An arginine on a surface loop of the fibrinogen C-terminal domain of human angiopoietin-related protein 2 marks this binding site. Our starting design, an 80-residue minibinder, pairs its fourth strand with that arginine's backbone and rests a tyrosine from its helix against it.

The target: DKPSGPWRDCLQALEDGHDTSSIYLVKPENTNRLMQVWCDQRHDPGGWTVIQRRLDGSVNFFRNWETYKQGFGNIDGEYWLGLENIYWLTNQGNYKLLVTMEDWSGRKVFAEYASFRLEPESEYYKLRLGRYHGNAGDSFTWHNGKQFTTLDRDHDVYTGNCAHYQKGGWWYNACAHSNLNGVWYRGGHYRSRYQDGVYWAEFRGGSYSLKKVVMMIRPNP

The starting binder: GSTKTITERLDYDGYTMELTITTSDEGINLDLKLLDKNGEMQMHHPINLEADASEEEKQKYIEELKNIAKAFIEKQKRKQ

In silico complex, binder last:
């Protein structure tokens, strides 16, 4: 009855009549890259391609460059889609980024960016980020224009490797205003020598590790 | 518990090192921000110490933070 994929993103799947949030096969246009993604078809207006999710600390996010490039985790749980996959997705057209966050008391906030794109690996997947709106506060624009850094590939502006302190992979500045790929600490409030939790500074600060995070993209023509 | 916060500001090579020290029952937070001449934050580096950290240990980390900021400034100058 309805087309069965693969689709260029979750919006195309939604437009083809697939309105159930689940795992879908996605193949960016004019590529041979077939990938599994979680599509969130229930978050208004649907068509959200999830590129990162945190919810239970089950997946280790302190990974090297190659692993961040290819992706890791469980598509039906915690995962990182992969820098190369995100690159091809976000270069199909103009995509907006939605970051949803939930603290341990159940408070939910969001940050939305009018455009979100990665430059190719030859530019170390440099972040290109558009205008912010939302109620979480803007903890991502400080990272705009920065190259991706992992424990084995230091492209930040810091004299040491930010990934070693922040325990993740991110577009580190010196070092982080947000750290969504950090250590998932149960219970929220945490103390560690260096602030390495899953945090969004403008929401709960750097000493509070968020309970749930979703980063997801959708076309924004 | 009671919380005491002190902020020191030091100029270095056209940057401002803003060190905020927060002491409470939970511990000591040493929060370094490095601001450029326009007031734009170029570096933010917080460190947590235990509440029973000695004054010697505290000063050691304060000096470490200042040295990290100086090294950052030198790295930025080489990129210019």
């Amino acid at each position: 009855d309805k087309p069965s994929g693969p689709w260029r993103d979750c919006l195309q799947a939604l437009e083809d009549g697939h309105d159930t949030s689940s795992i879908y096969l996605v193949k960016p246009e004019n590529t041979n890259r077939l990938m599994q993604v979680w599509c969130d078809q229930r978050h208004d207006p649907g068509g959200w391609t999830v590129i990162q999710r945190r919810l239970d600390g089950s997946v280790n996010f302190f990974r090297n460059w190659e692993t961040y490039k290819q992706g890791f985790g469980n598509i039906d749980g915690e995962y990182w889609l992969g820098l190369e996959n995100i690159y091809w997705l976000t270069n199909q057209g103009n995509y907006k980024l939605l970051v949803t966050m939930e603290d341990w008391s159940g408070r939910k906030v969001f940050a939305e960016y009018a455009s979100f794109r990665l430059e190719p690996e030859s530019e170390y997947y440099k972040l290109r980020l558009g205008r912010y709106h939302g109620n979480a506060g803007d903890s991502f624009t400080w990272h705009n224009g920065k190259q991706f850094t992992t424990l084995d590939r230091d492209h930040d502006v810091y004299t040491g490797n930010c990934a070693h302190y922040q325990k993740g992979g991110w577009w580190y500045n010196a070092c982080a205003h947000s750290n969504l790929n950090g250590v998932w600490y149960r219970g929220g409030h945490y103390r560690s020598r260096y602030q390495d939790g899953v945090y969004w500074a403008e929401f709960r600060g750097g000493s509070y590790s968020l309970k749930k995070v979703v980063m997801m993209i959708r076309p924004n023509p | 518990g009671s919380t005491k916060t002190i902020t020191e500001r030091l100029d270095y090579d056209g940057y401002t090192m803003e060190l905020t020290i927060t002491t409470s029952d939970e511990g000591i937070n040493l929060d370094l921000k490095l601001l450029d001449k326009n007031g734009e934050m170029q570096m933010h580096h917080p460190i947590n110490l235990e509440a029973d950290a000695s004054e010697e240990e505290k000063q050691k980390y304060i000096e470490e933070l200042k040295n990290i900021a100086k090294a950052f400034i030198e790295k930025q100058k080489r990129k210019q």

All the structures here are computed, and every gain, loss or tie in binding is an estimate, not a measurement. Each mutant adds substitutions to the running best binder, and only improvements are carried forward.

Carrying P46Q, the binder is predicted to bind worse than the starting design. On strand 4, glutamine keeps proline's contact with target Q195 and adds a hydrogen bond. However, binder M43 and H45 lose interactions with target Y158, which may outweigh that gain.

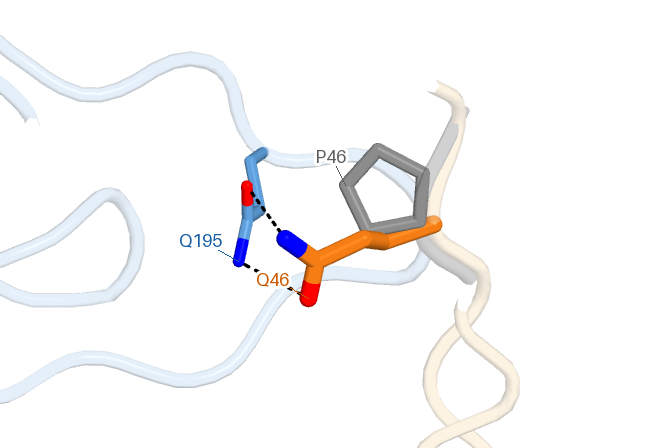
P46Q beside target Q195, with the old side chain gray, the new one orange and the target blue. Here and below, any dashes link polar atoms that lie close in one sampled model; the discussion ignores those that don't recur across predictions.

For the H45F mutant, we'd expect slightly stronger binding than the running best's. This strand 4 histidine hydrogen-bonds to target Y158 and lies against Y158 and Y165. Phenylalanine instead nestles among target Y165, C175 and Y194, a largely nonpolar patch that plausibly suits its ring. H45F is kept.

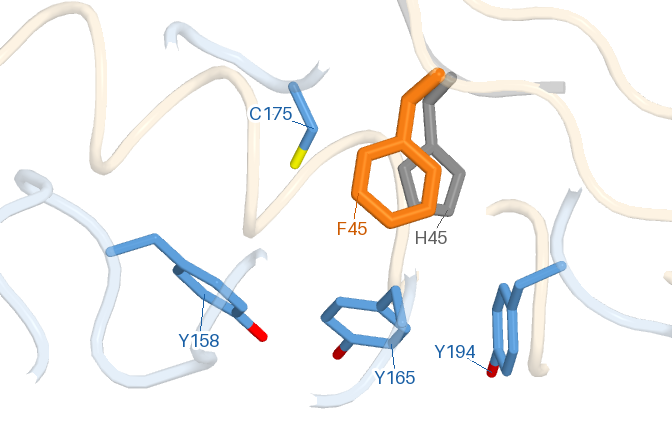
H45F among target Y158, Y165, C175 and Y194.

Judged against the running best, the E26Y/P46G mutant's modelled hold is neither firmer nor looser. Loop position 26 trades a backbone hydrogen bond to target R191 for packing against H189, while glycine gives up most of proline's contact with target Q195. Neither substitution is kept.

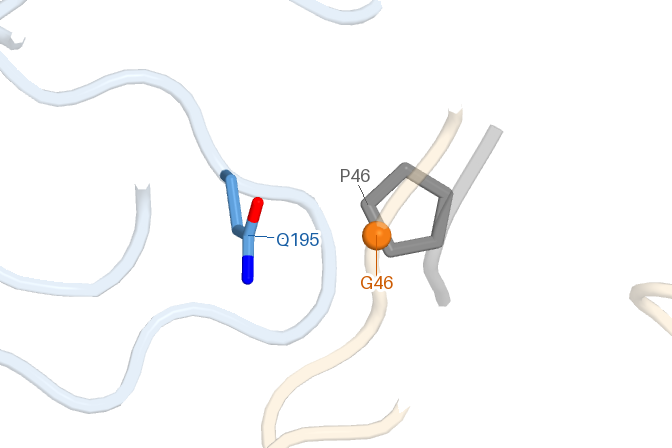
P46G beside target Q195.

With T20I/Q42E/F72Y applied, binding is predicted to be reduced. Position 20, on strand 2, has no lasting target contact, and position 42, on strand 4, only grazes the surface before and after. On the helix, Y72 still meets target A174 but loses V157. Its hydroxyl may suit that nonpolar spot poorly, though the substitutions can't be judged separately.

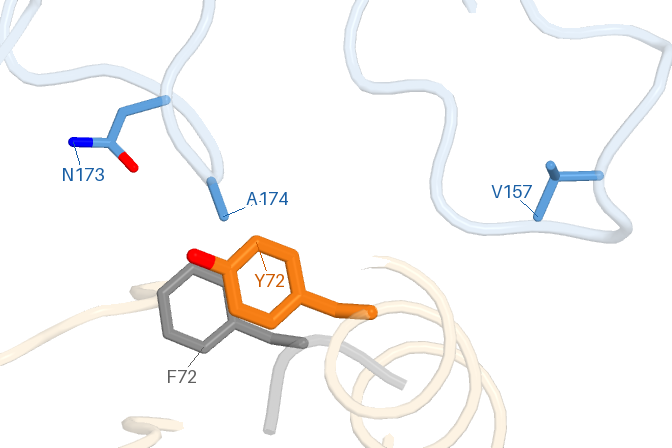
F72Y with target V157, N173 and A174.

Carrying F45M/F72M, the binder is expected to bind far worse than the running best. M45 reaches target Y165 and Y194 but misses C175, and M72 shifts from target V157 to Y158 while keeping A174. Binder M41 also loses its backbone hydrogen bond to target W142. The flexible methionines may fill these spots less snugly than the rings do.

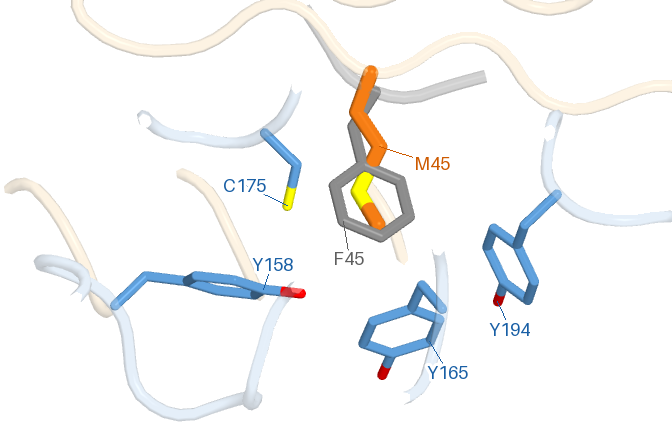
F45M among target Y158, Y165, C175 and Y194.

For P46G alone, we'd expect weaker binding than the running best's. Contact with target Q195 fades, and further along the strand, binder I47, N48 and L49 lose interactions with target R191 or R193. Since the same substitution breaks even when paired with E26Y, that tyrosine appears to compensate.

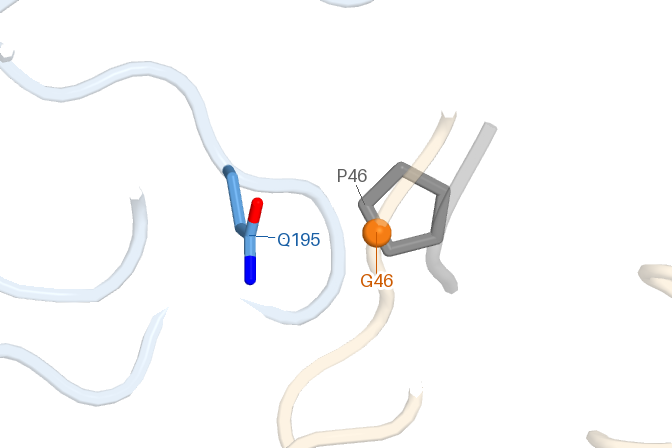
The single substitution P46G next to target Q195.

Judged against the running best, the E26Y/I68G mutant has a slightly firmer predicted hold. Y26 retains the backbone hydrogen bond to target R191. On the helix, glycine gives up isoleucine's packing against target Y158 and merely brushes T159. These contacts don't explain the gain. Both substitutions go forward.

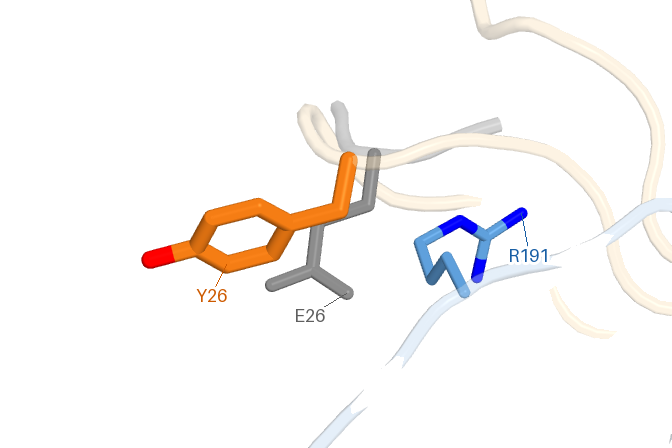
E26Y beside target R191.

With N48E applied, computed binding is reduced. The strand 4 asparagine leans on target R191 and hydrogen-bonds to the backbone of S192. Glutamate keeps the backbone bonds to target R193 but loses both of those contacts. A likely reason is that an amide can donate a hydrogen bond, whereas a carboxylate cannot.

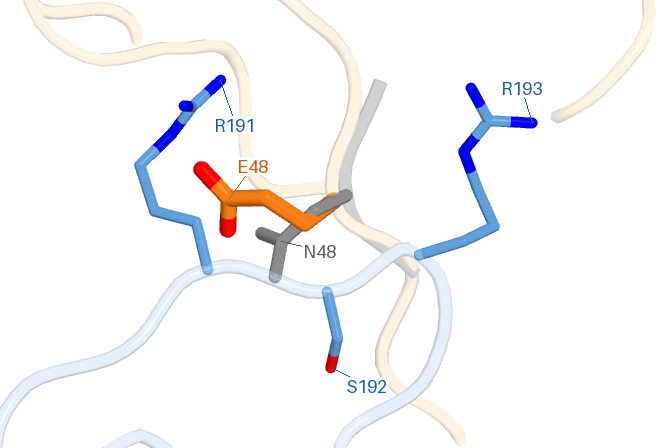
N48E along target R191, S192 and R193.

Carrying I47W/Q76W, the binder is predicted to bind far worse than the running best. I47, on strand 4, normally sits against target R193 and Y194, while Q76, on the helix, only skims V157. The mutant can't be placed reliably on the target. Tryptophan may be too bulky at 47, but that is conjecture.

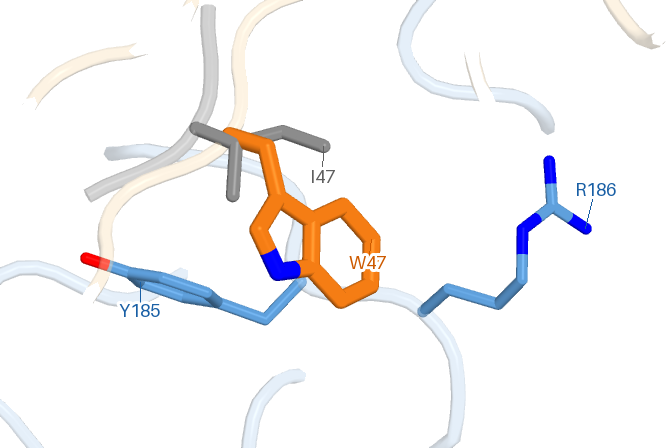
I47W with target Y185 and R186, the old binder overlaid on the new pose.

For the F45L/P46N/N67E mutant, we'd expect far weaker binding than the running best's. Leucine touches target Y158 and C175 but loses Y165 and Y194. N46 adds a hydrogen bond to target Q195, as glutamine did, and helix position 67 makes no consistent contact either way. Thinner packing at 45 is a plausible contributor.

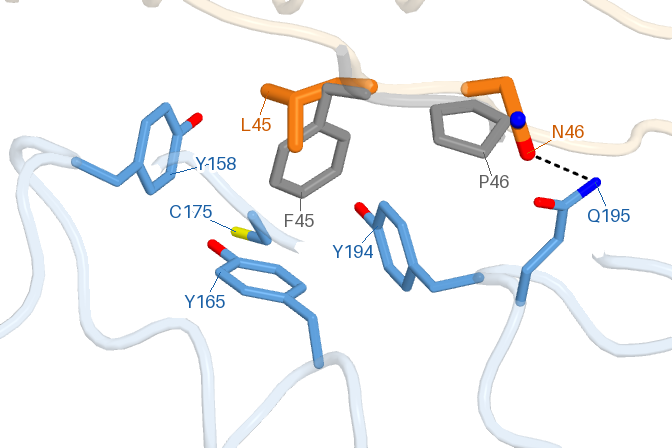
F45L and P46N with target Y158, Y165, C175, Y194 and Q195.

Against the running best, the I47Q/A71N/K75F mutant's modelled hold is far looser. Polar amides replace the nonpolar side chains that meet target R193 and Y194 (from position 47) and T159 (from helix position 71). A ring replaces a helix lysine lying near target D156, V157 and Y158. Lost nonpolar packing may be the cause, but there is no trustworthy pose to inspect.

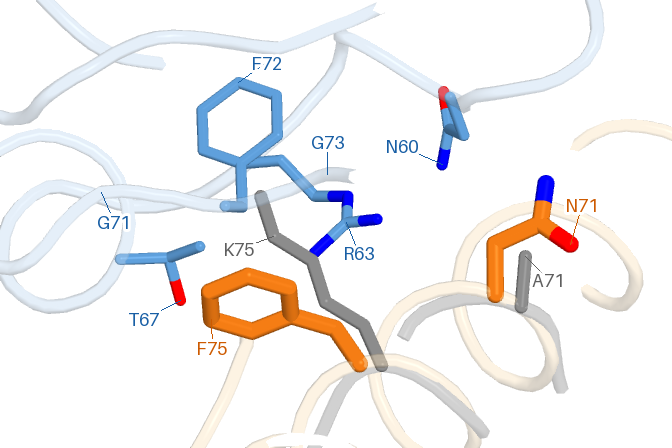
K75F and A71N with target N60, R63, T67, G71, F72 and G73, the old binder overlaid on the new pose.

With P46M/G68Y applied, predicted binding is sharply reduced. Larger side chains replace the proline against target Q195 and the glycine near target T159. Crowding is possible, but the binder's placement is too uncertain to tell.

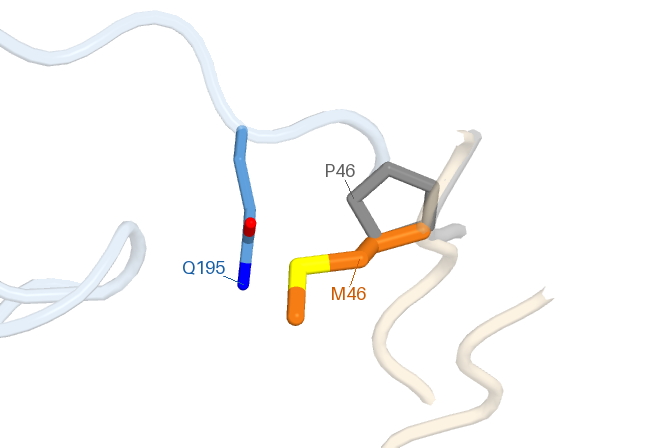
P46M beside target Q195.

Carrying L10F/P46G/F72L, the binder is expected to bind better than the running best. This time G46 forms a backbone-to-backbone hydrogen bond with target Q195, perhaps using the backbone NH that proline lacks. L72 keeps target V157 while releasing A174, and position 10, on strand 1, has no stable target contact before or after. Elsewhere, binder Y26, M41 and H44 gain packing against target H189, H177 and W142, respectively. P46G alone hurt an earlier design, so any benefit from glycine seems to depend on the surrounding sequence. All three substitutions are kept.

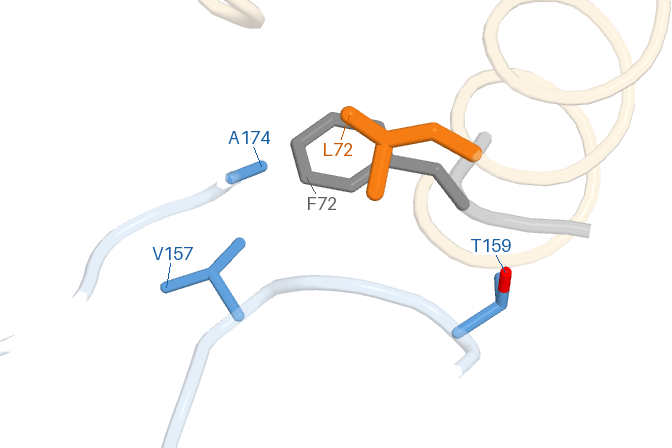
F72L with target V157, T159 and A174.

For the D25E/F45R/E56A mutant, we'd expect binding on par with the running best's. Arginine loses target Y194 but keeps Y165 and C175, probably through its long stem and flat tip, and hydrogen-bonds to Y158. Meanwhile, loop position 25 loses its backbone bond to target R191, and binder G46 its bond to Q195. Helix position 56 forms no persistent contact. The changes may cancel, and the running best stands.

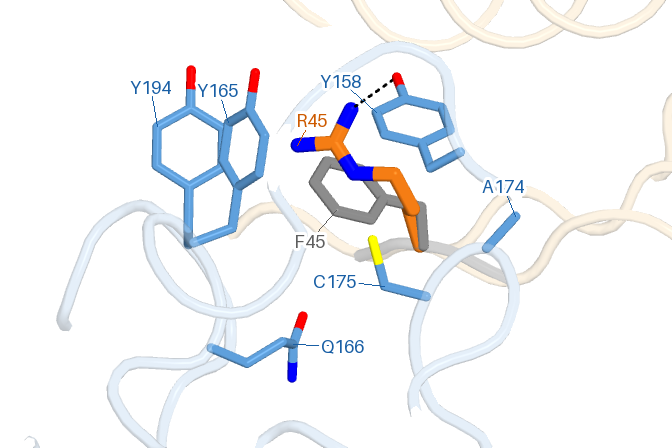
F45R among target Y158, Y165, Q166, A174, C175 and Y194.

The overall best design carries L10F/E26Y/H45F/P46G/I68G/F72L. It is predicted to bind far better than the start, with moderate confidence in the modelled interface.

Its sequence: GSTKTITERFDYDGYTMELTITTSDYGINLDLKLLDKNGEMQMHFGINLEADASEEEKQKYIEELKNGAKALIEKQKRKQ

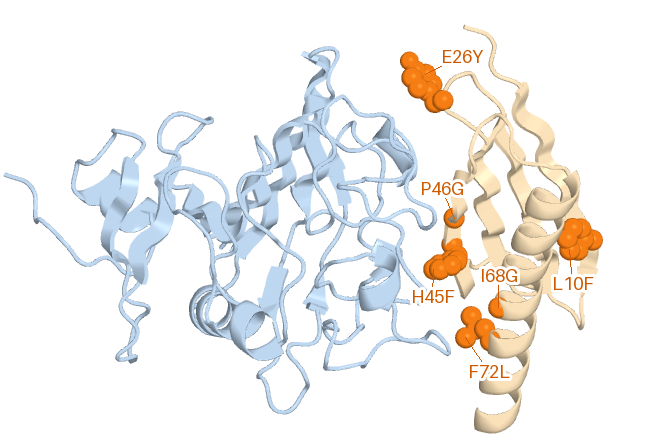
The final complex, with the target pale blue, the binder pale orange and side chains that differ from the start as orange spheres.

For this target, the predictions favor a binder strand that pairs with exposed backbone: H44 with target A174 and C175, G46 with Q195, and N48 with R193. Position 45 seems to need a side chain that reaches both target Y165 and C175, as phenylalanine and arginine do. Asparagine is preferred over glutamate at 48. Isoleucine is the safer choice at 47, although its replacements come only in combination. Around the strand, the favored design has a tyrosine at 26 against target H189, Y61 against target R193, and a nonpolar side chain at 72 that touches target V157.

The predictions argue against glutamine at 46, and glycine there needs checking in each new sequence. More tentatively, they discourage asparagine or methionine at 46, methionine or leucine at 45, bulky or polar residues at 47, and substitutions at 72 that give up target V157.